The target is thioredoxin from Peptostreptococcus, with the sequence: MKLLVWNKENSIEDVIKKDKIVILEFGSEVCGACKSINYKLSNWIEEREGIVGYYIAVEDNMELAAELGIFSSPVVMVYVEEALTIREAGYFGLEQILKDILRYKNLLEDK

The starting binder is a nanobody, numbered sequentially rather than by an antibody scheme: EVQLVESGGGLVQAGGSLRLSCVASGITFGVYFMAWYRQPPGNERDWVATIKLKRLEYADSVKGRFTVSRDNAKNTLYLQMNSLEPEDTATYYCWDLVREIWGQGTLVTVSS

Predicted structure:
């Protein structure tokens, strides 16, 4: 399944429990970089199991953004077994984030 | 770029204690998947301990004497070393399991 759009039916606390690895992308409609990140992230998640992602429109979720200290877009947050392991905002390398996520996935499976 | 800097090494008498620190800098959120290694003089690096989230594992040679902990607010990994023996003399390194990078090392010398 592609990157899901978060619609407030579940709390963020419940969302980060949905799988071992949960990716949150905060973005907006007026952000050009956000569209590119959304497209790349969506395609990347589609090919993989054990990883779930949510897109959160900041303009529709101002209270949540404030609670998480999100003052700009794009922001990518990655939770691994509920631990926040990656938080990147503004300008960042998405390919490195994706590589780190795969490494986390492999490390979780390694006993 | 993530960098790891170890500190807290030094000279200590057998039976003594030291606490090593490993500070992670760069674009990293928390030190959740880390390890400690040590390299005795003239030898290869040996595994000491691993922390993965809440899971801790120790080498048999240090179990019960060494404790790993972390302070994610400071991006710092700790190694508490108690009941030190001369065989514990080594350069101690932290290792980031995710990014596969080493710190520079901190020397621990245990005198008899």
């Amino acid at each position: 399944m592609k990157l899901l759009v978060w619609n407030k039916e579940n709390s963020i606390e419940d969302v980060i429990k949905k799988d071992k690895i949960v990716i949150l992308e905060f973005g907006s409609e007026v952000c050009g970089a956000c569209k590119s990140i959304n497209y790349k992230l969506s395609n990347w998640i589609e090919e993989r199991e054990g990883i779930v992602g949510y897109y959160i429109a900041v303009e529709d979720n101002m209270e949540l953004a404030a609670e998480l200290g999100i003052f700009s877009s794009p922001v990518v947050m990655v939770y691994v077994e509920e631990a926040l392991t990656i938080r990147e905002a503004g300008y960042f390398g998405l390919e490195q984030i994706l590589k780190d996520i795969l490494r986390y996935k492999n490390l979780l499976e390694d006993k | 770029e993530v960098q790891l800097v170890e500190s807290g090494g030094g000279l200590v008498q057998a039976g003594g204690s030291l606490r090593l620190s490993c500070v992670a800098s760069g674009i990293t959120f928390g030190v959740y998947f880390m390890a400690w290694y040590r390299q005795p003089p003239g030898n290869e690096r040996d595994w000491v301990a691993t922390i993965k989230l809440k899971r801790l594992e120790y080498a048999d040679s240090v179990k019960g004497r060494f404790t790993v902990s972390r302070d994610n607010a400071k991006n710092t990994l700790y190694l508490q070393m108690n009941s030190l023996e001369p065989e514990d003399t080594a350069t101690y390194y932290c290792w980031d399991l995710v990014r596969e990078i080493w710190g520079q090392g901190t020397l621990v010398t245990v005198s008899s």

All structures and effects on binding described here are predicted by computation, not measured in the laboratory.

The first variant combines Phe29Ser and Gly30Arg in the binder's CDR1 loop with Leu53Met in CDR2. Phe29 rests on the target's Leu84, Thr85 and Arg87, Gly30 has no lasting contact, and Leu53 lies against the target's Glu81. The interaction between the target and this variant is predicted to benefit. On the target, Ser29 retains only Thr85, Arg30 finds no stable partner, and Met53 reaches Val80 as well as Glu81. In CDR3, Arg99 gains packing against the target's Gln96, while Glu100 loses its packing against the target's Arg103. Flexible methionine may fit better beside nonpolar Val80, but the mutations cannot be credited separately. This variant becomes the template, the best design so far and the basis for further mutation.

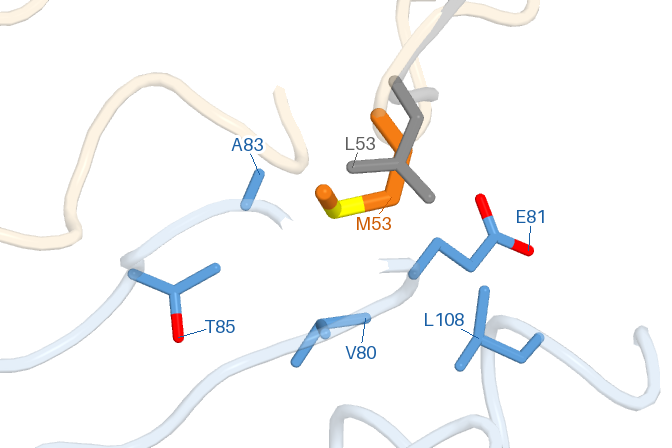
Leu53Met near the target's Val80 and Glu81, with the old side chain in gray, the new one in orange and target residues in blue. The close-ups each come from a single predicted structure, whose polar contacts are dashed; the text follows the consensus of the predictions, so the two can differ.

Glu100Trp replaces a CDR3 glutamate that forms a salt bridge with Arg103, on a helix of the target. According to the prediction, this variant binds worse than the template. Tryptophan lies against the arginine but cannot pair with its charge, and the packing apparently does not repay the lost bridge. Glu100 is retained.

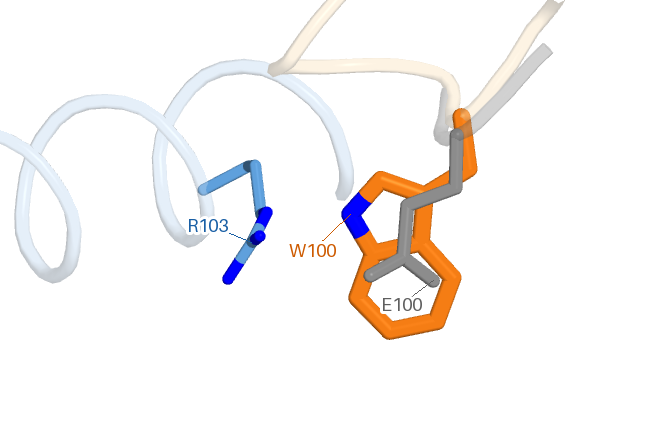
Glu100Trp beside the target's Arg103.

Lys52Ile alters a CDR2 residue that only grazes the target's Leu107 and Asp110. The computed consequence for complex formation is a gain. Ile52 brushes the target's Leu107 and Leu108, so contact remains light. A nonpolar side chain plausibly suits these leucines better than a charged one that needs to stay hydrated. Lys52Ile joins the template.

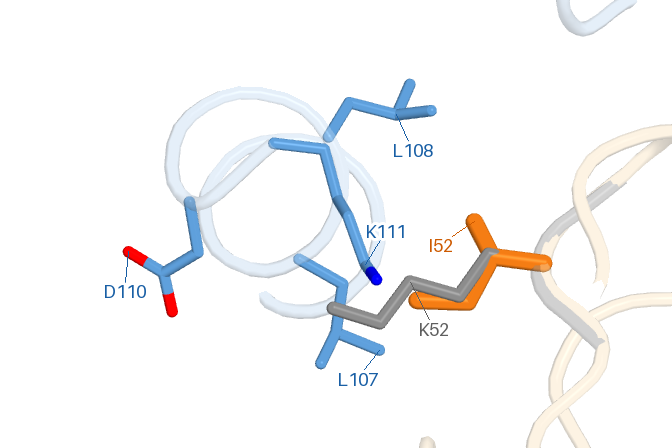
Lys52Ile with the target's Leu107, Leu108 and Asp110.

Val98Lys changes a CDR3 valine seated against the target's Asp100, Arg103 and Tyr104. The predicted interaction suffers severely. The binder can no longer be placed reliably, so no new contacts can be described. A long, charged side chain probably fits poorly in this close-packed site, particularly beside the target's positive Arg103. The template keeps Val98.

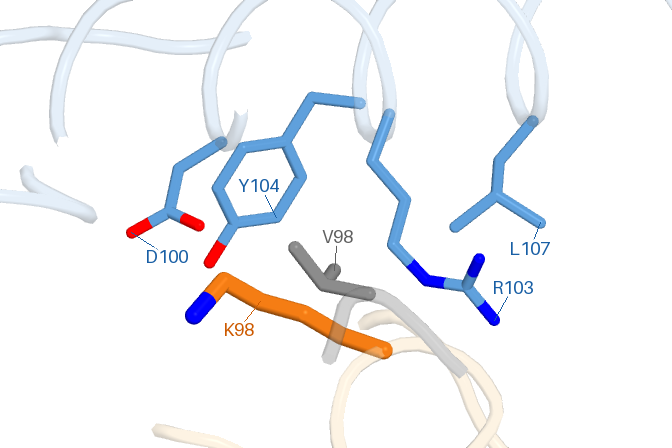
Val98Lys among the target's Asp100, Arg103 and Tyr104.

Ile27Asn in CDR1 is tried together with Leu97Tyr and Arg99Lys in CDR3. Ile27 skims the target's Glu88, and Leu97 makes a backbone hydrogen bond to the target's Arg103 while resting on its Leu107. Arg99 lies along the target's Gln96 and Asp100, forming a salt bridge with the latter. This variant is expected to bind worse than the template and is set aside. Asn27 lightly touches the target's Thr85 and Glu88, Tyr97 preserves the leucine's contacts, and Lys99 keeps the bridge but loses the packing. That loss may contribute, although no mutation is isolated here.

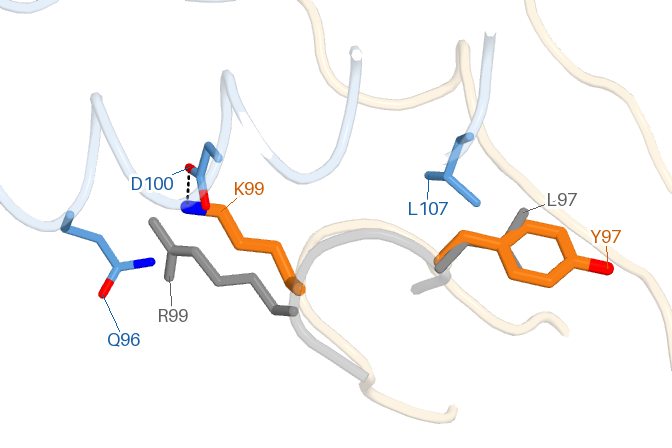
Leu97Tyr and Arg99Lys with the target's Gln96, Asp100 and Leu107.

Phe33Ile exchanges a CDR1 ring that sits on a hydrophobic patch formed by the target's helical residues Tyr104, Leu107 and Leu108. For complex formation, the modelled result is a loss. Ile33 still meets Tyr104 and Leu107 but falls short of Leu108, and a new contact from the binder's Met53 to the target's Tyr104 does not compensate. The broader ring seems to cover this patch better, and Phe33 stays.

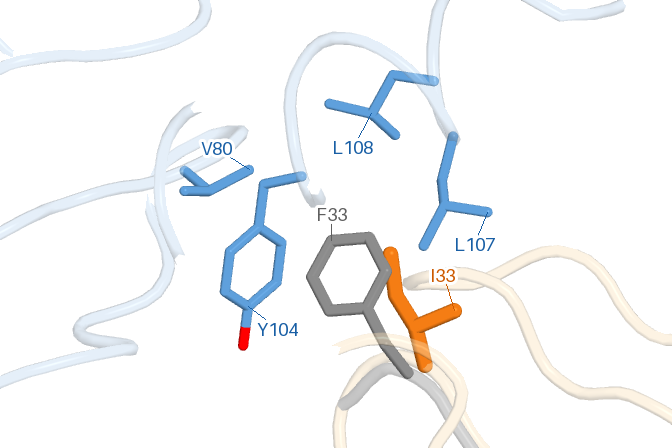
Phe33Ile facing the target's Tyr104, Leu107 and Leu108.

Leu97Met returns to the CDR3 leucine that contacts the target's Arg103 and Leu107. The predicted interaction is essentially unaffected. Methionine preserves both the backbone hydrogen bond and the packing, as might be expected when the bond needs no particular side chain and the replacement is similarly nonpolar. With nothing gained, the template retains leucine.

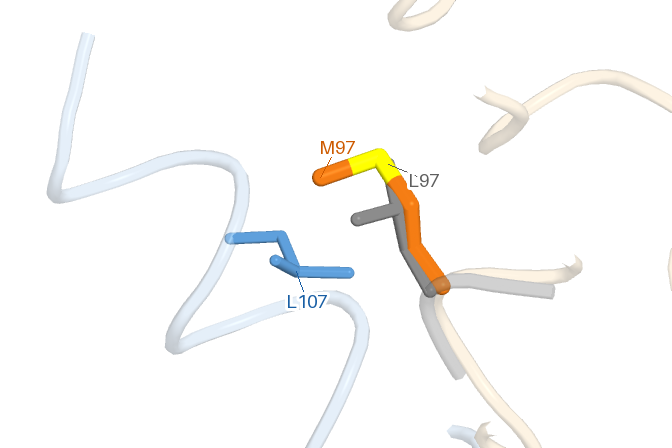
Leu97Met beside the target's Leu107.

Arg55Ser shortens a CDR2 residue that forms a salt bridge with Glu81, in a loop of the target. According to the prediction, this variant binds about as well as the template. Ser55 has no persistent contact, while the binder's Ile27 settles against the target's Glu88. Either the bridge contributes little, as is common for solvent-exposed ion pairs, or the new packing offsets its loss. The mutation is not carried forward.

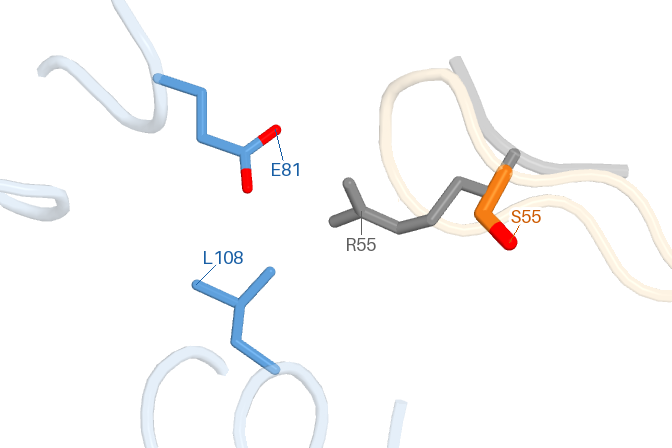
Arg55Ser with the target's Glu81 and Leu108.

Met53Gly removes the CDR2 side chain lying against the target's Val80 and Glu81. The computed effect on complex formation is a loss. Gly53 scarcely reaches Glu81, and the binder's Arg55 loses its bridge to that residue. The binder's Tyr32 now meets both target residues and its Phe33 meets Val80, yet these contacts appear not to replace the methionine. Glycine may also loosen the loop. Met53 remains.

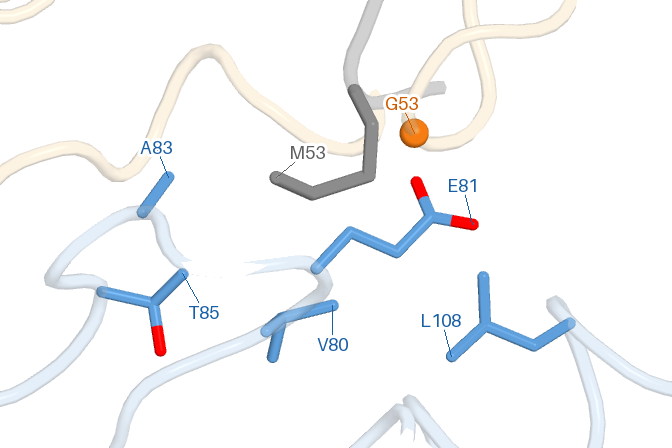
Met53Gly near the target's Val80, Glu81 and Ala83.

Glu100Trp is next applied to the template carrying Ile52, in which Glu100 still pairs with the target's Arg103. The interaction is again predicted to suffer, and the mutation is discarded. Packing once more replaces the salt bridge, which suggests that the preference for a complementary charge holds in both backgrounds.

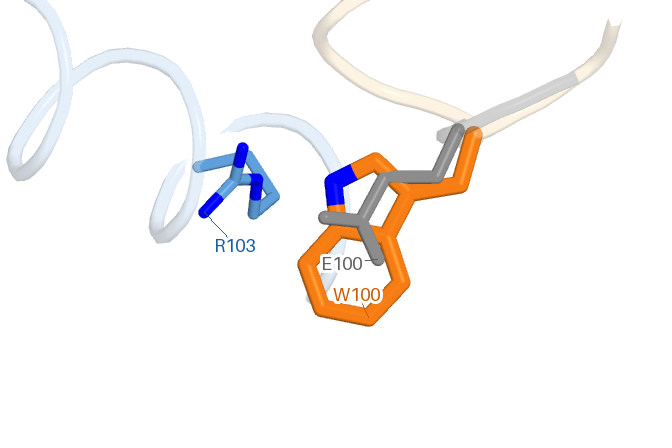
Glu100Trp and the target's Arg103.

Tyr32Thr replaces a CDR1 ring that lies over Ala83 and Thr85 on a strand of the target. This variant is modelled to bind worse than the template. Thr32 makes only glancing contact with Thr85, presumably because it is too short to cover the same surface. The binder's Arg30 gains a hydrogen bond to the backbone of the target's Leu84, and its Phe33 reaches the target's Val80, without making up the difference. Tyr32 is kept.

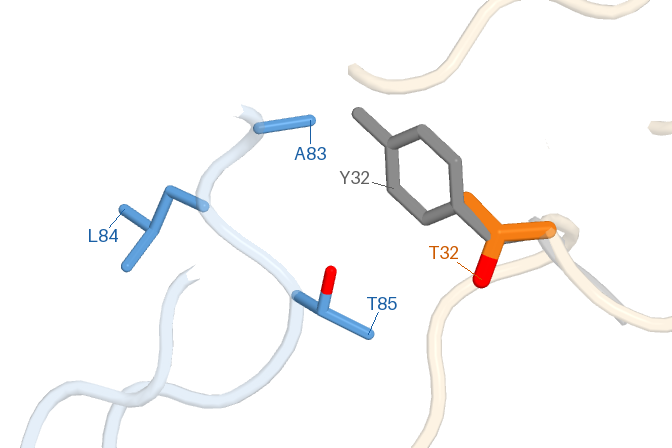
Tyr32Thr beside the target's Ala83, Leu84 and Thr85.

Glu57Asp trims a CDR2 residue that has no sustained contact with the target. It makes no appreciable difference to predicted complex formation. Aspartate keeps the charge and likewise finds no partner, consistent with a peripheral position. The template is unchanged.

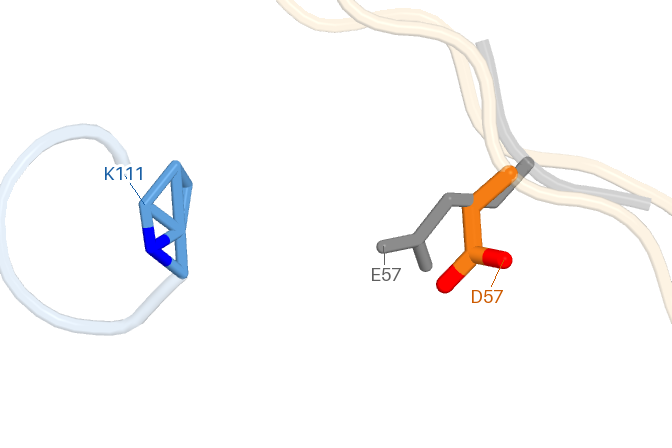
Glu57Asp with the target's Lys111.

Another variant combines Glu57Gln, Val98Ala and Glu100His. Glu57 is unengaged, Val98 nestles against the target's Asp100, Arg103 and Tyr104, and Glu100 pairs with that same arginine. The computed interaction suffers, and none of the mutations is adopted. Gln57 brushes the target's Lys111, Ala98 loses contact with Asp100, and His100 offers Arg103 a hydrogen bond in place of the salt bridge. The binder's Arg99 also parts from the target's Gln96. Thinner packing and weaker charge pairing are both plausible causes, but their shares are unknown.

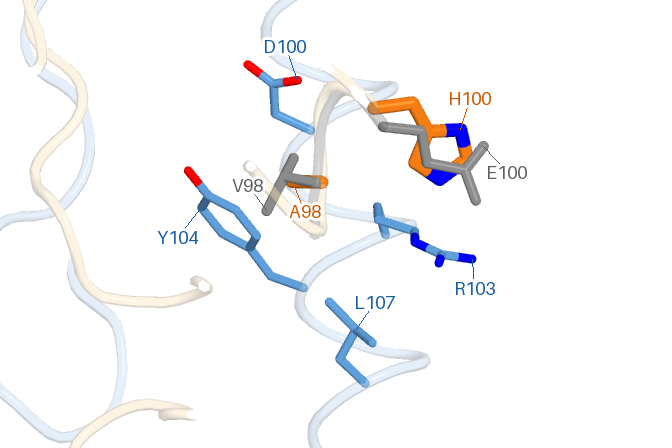
Val98Ala and Glu100His with the target's Asp100, Arg103 and Tyr104.

Arg30Asp, Phe33Tyr and Arg99Asn alter CDR1 and CDR3 together. Arg30 grazes the target's Thr85 and Ile86, Phe33 covers its Tyr104, Leu107 and Leu108, and Arg99 engages its Gln96 and Asp100. According to the prediction, this variant binds far worse than the template, and it is dropped. No reliable arrangement of the complex emerges, so contacts cannot identify the cause. Placing a hydroxyl on the hydrophobic patch, reversing a charge and removing a salt bridge could each contribute.

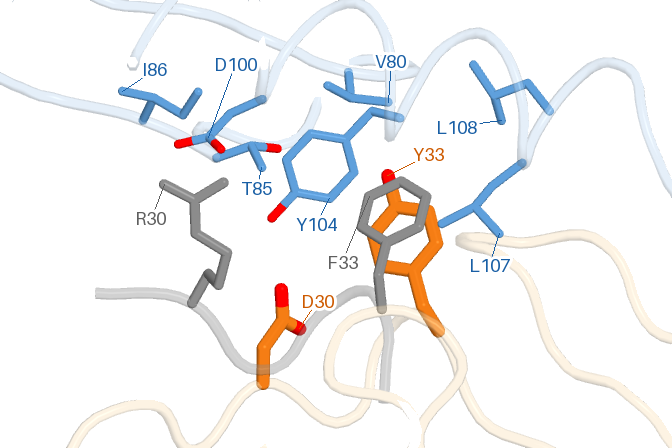
Phe33Tyr and Arg30Asp with the target's Thr85, Ile86, Tyr104, Leu107 and Leu108.

Ile52Leu, Met53Leu and Arg55Gln all fall in CDR2. Ile52 skims the target's Leu107 and Leu108, Met53 rests on its Val80 and Glu81, and Arg55 bridges to that glutamate. The modelled consequence for complex formation is a large loss, so the template stands. Leu52 and Gln55 hold no steady contacts, and Leu53 retains only Glu81. Because Arg55Ser removes the bridge at no evident cost, the lost nonpolar contacts are likelier causes, although the mutations may act jointly.

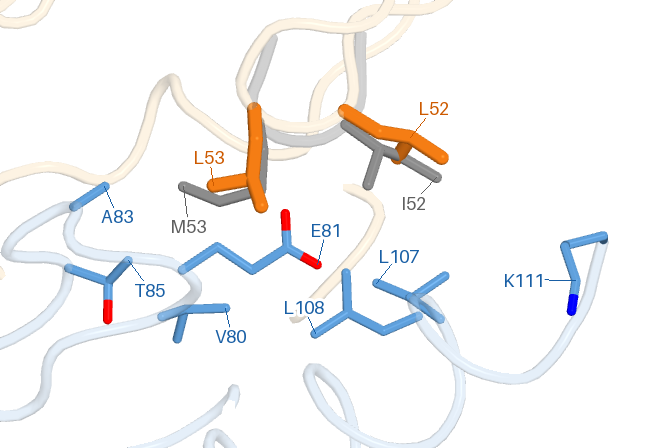
Met53Leu and Ile52Leu near the target's Val80, Glu81, Leu107 and Leu108.

Arg99Asn, taken alone, replaces the CDR3 arginine that lies along the target's Gln96 and Asp100 and pairs with the aspartate. The interaction with the target is expected to suffer. Short, neutral asparagine hardly reaches Asp100, suggesting that both length and charge matter, and Arg99 is retained. The loss is smaller than when Arg30Asp and Phe33Tyr accompany this mutation, so at least one of those probably adds to the harm.

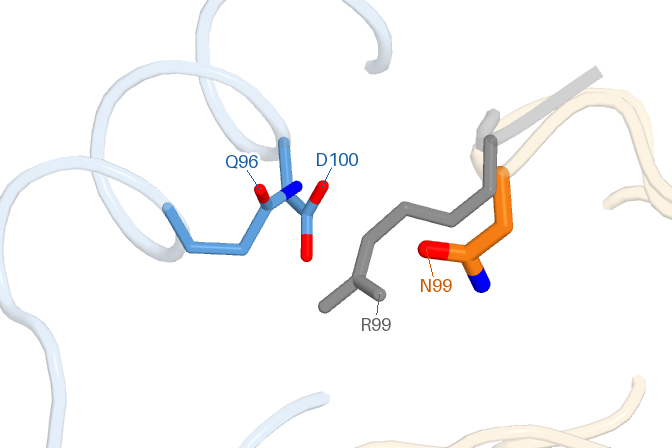
Arg99Asn beside the target's Gln96 and Asp100.

Ile27Tyr enlarges a CDR1 residue that only brushes the target's Glu88. According to the prediction, this variant binds better than the template, and the mutation is adopted. Tyr27 has no lasting contact with the target, so direct contacts do not explain the gain. Elsewhere, the binder's Arg30 forms a backbone-to-backbone hydrogen bond with the target's Thr85, and its Phe33 reaches the target's Val80. The tyrosine may therefore act indirectly, by changing how CDR1 sits.

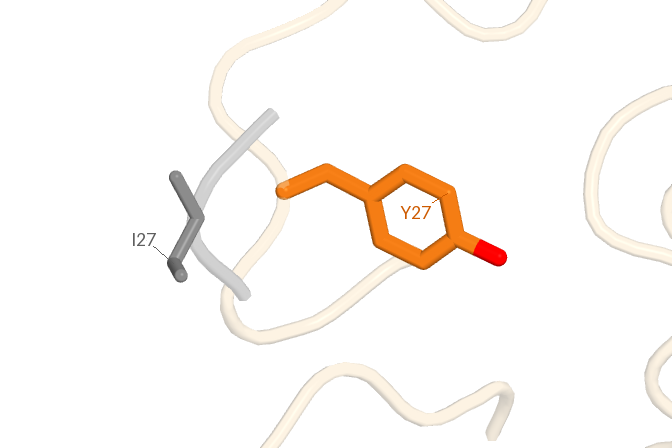
Ile27Tyr, with the previous binder superimposed on the new pose and no target residue near enough to be drawn.

The best design overall thus carries Ile27Tyr, Phe29Ser, Gly30Arg, Lys52Ile and Leu53Met. It is predicted to bind far better than the starting nanobody, with a confidently modelled interface, and its sequence is: EVQLVESGGGLVQAGGSLRLSCVASGYTSRVYFMAWYRQPPGNERDWVATIIMKRLEYADSVKGRFTVSRDNAKNTLYLQMNSLEPEDTATYYCWDLVREIWGQGTLVTVSS

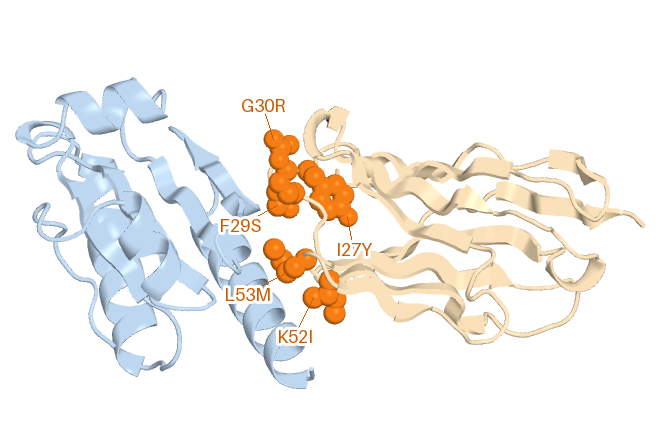
The final complex, with the target in pale blue, the binder in pale orange and side chains that differ from the start as orange spheres.

Against this target, the predictions favor close nonpolar packing flanked by complementary charges. The binder's Phe33 spans the target's Val80, Tyr104, Leu107 and Leu108, and its Tyr32 covers the target's Ala83 and Thr85, with aromatic rings preferred at both positions. In CDR2, methionine is favored at position 53 and isoleucine over lysine at 52. Along the target's helix, CDR3 fares best with a compact valine at 98, arginine at 99 opposite the target's Asp100, and glutamate at 100 opposite its Arg103. Position 97 supplies a backbone hydrogen bond and accepts leucine or methionine. Hydrogen bonds from the binder's Thr28 and Arg30 to the target's Glu88 and Thr85, respectively, complete the interface, and tyrosine is favored at 27 despite lacking a steady contact.

Binder positions 55 and 57 appear more tolerant. The predictions argue against shrinking the side chains at 32, 33, 53 or 99, trading the salt bridge at 100 for bulk and, most strongly among the single mutations, placing lysine at 98.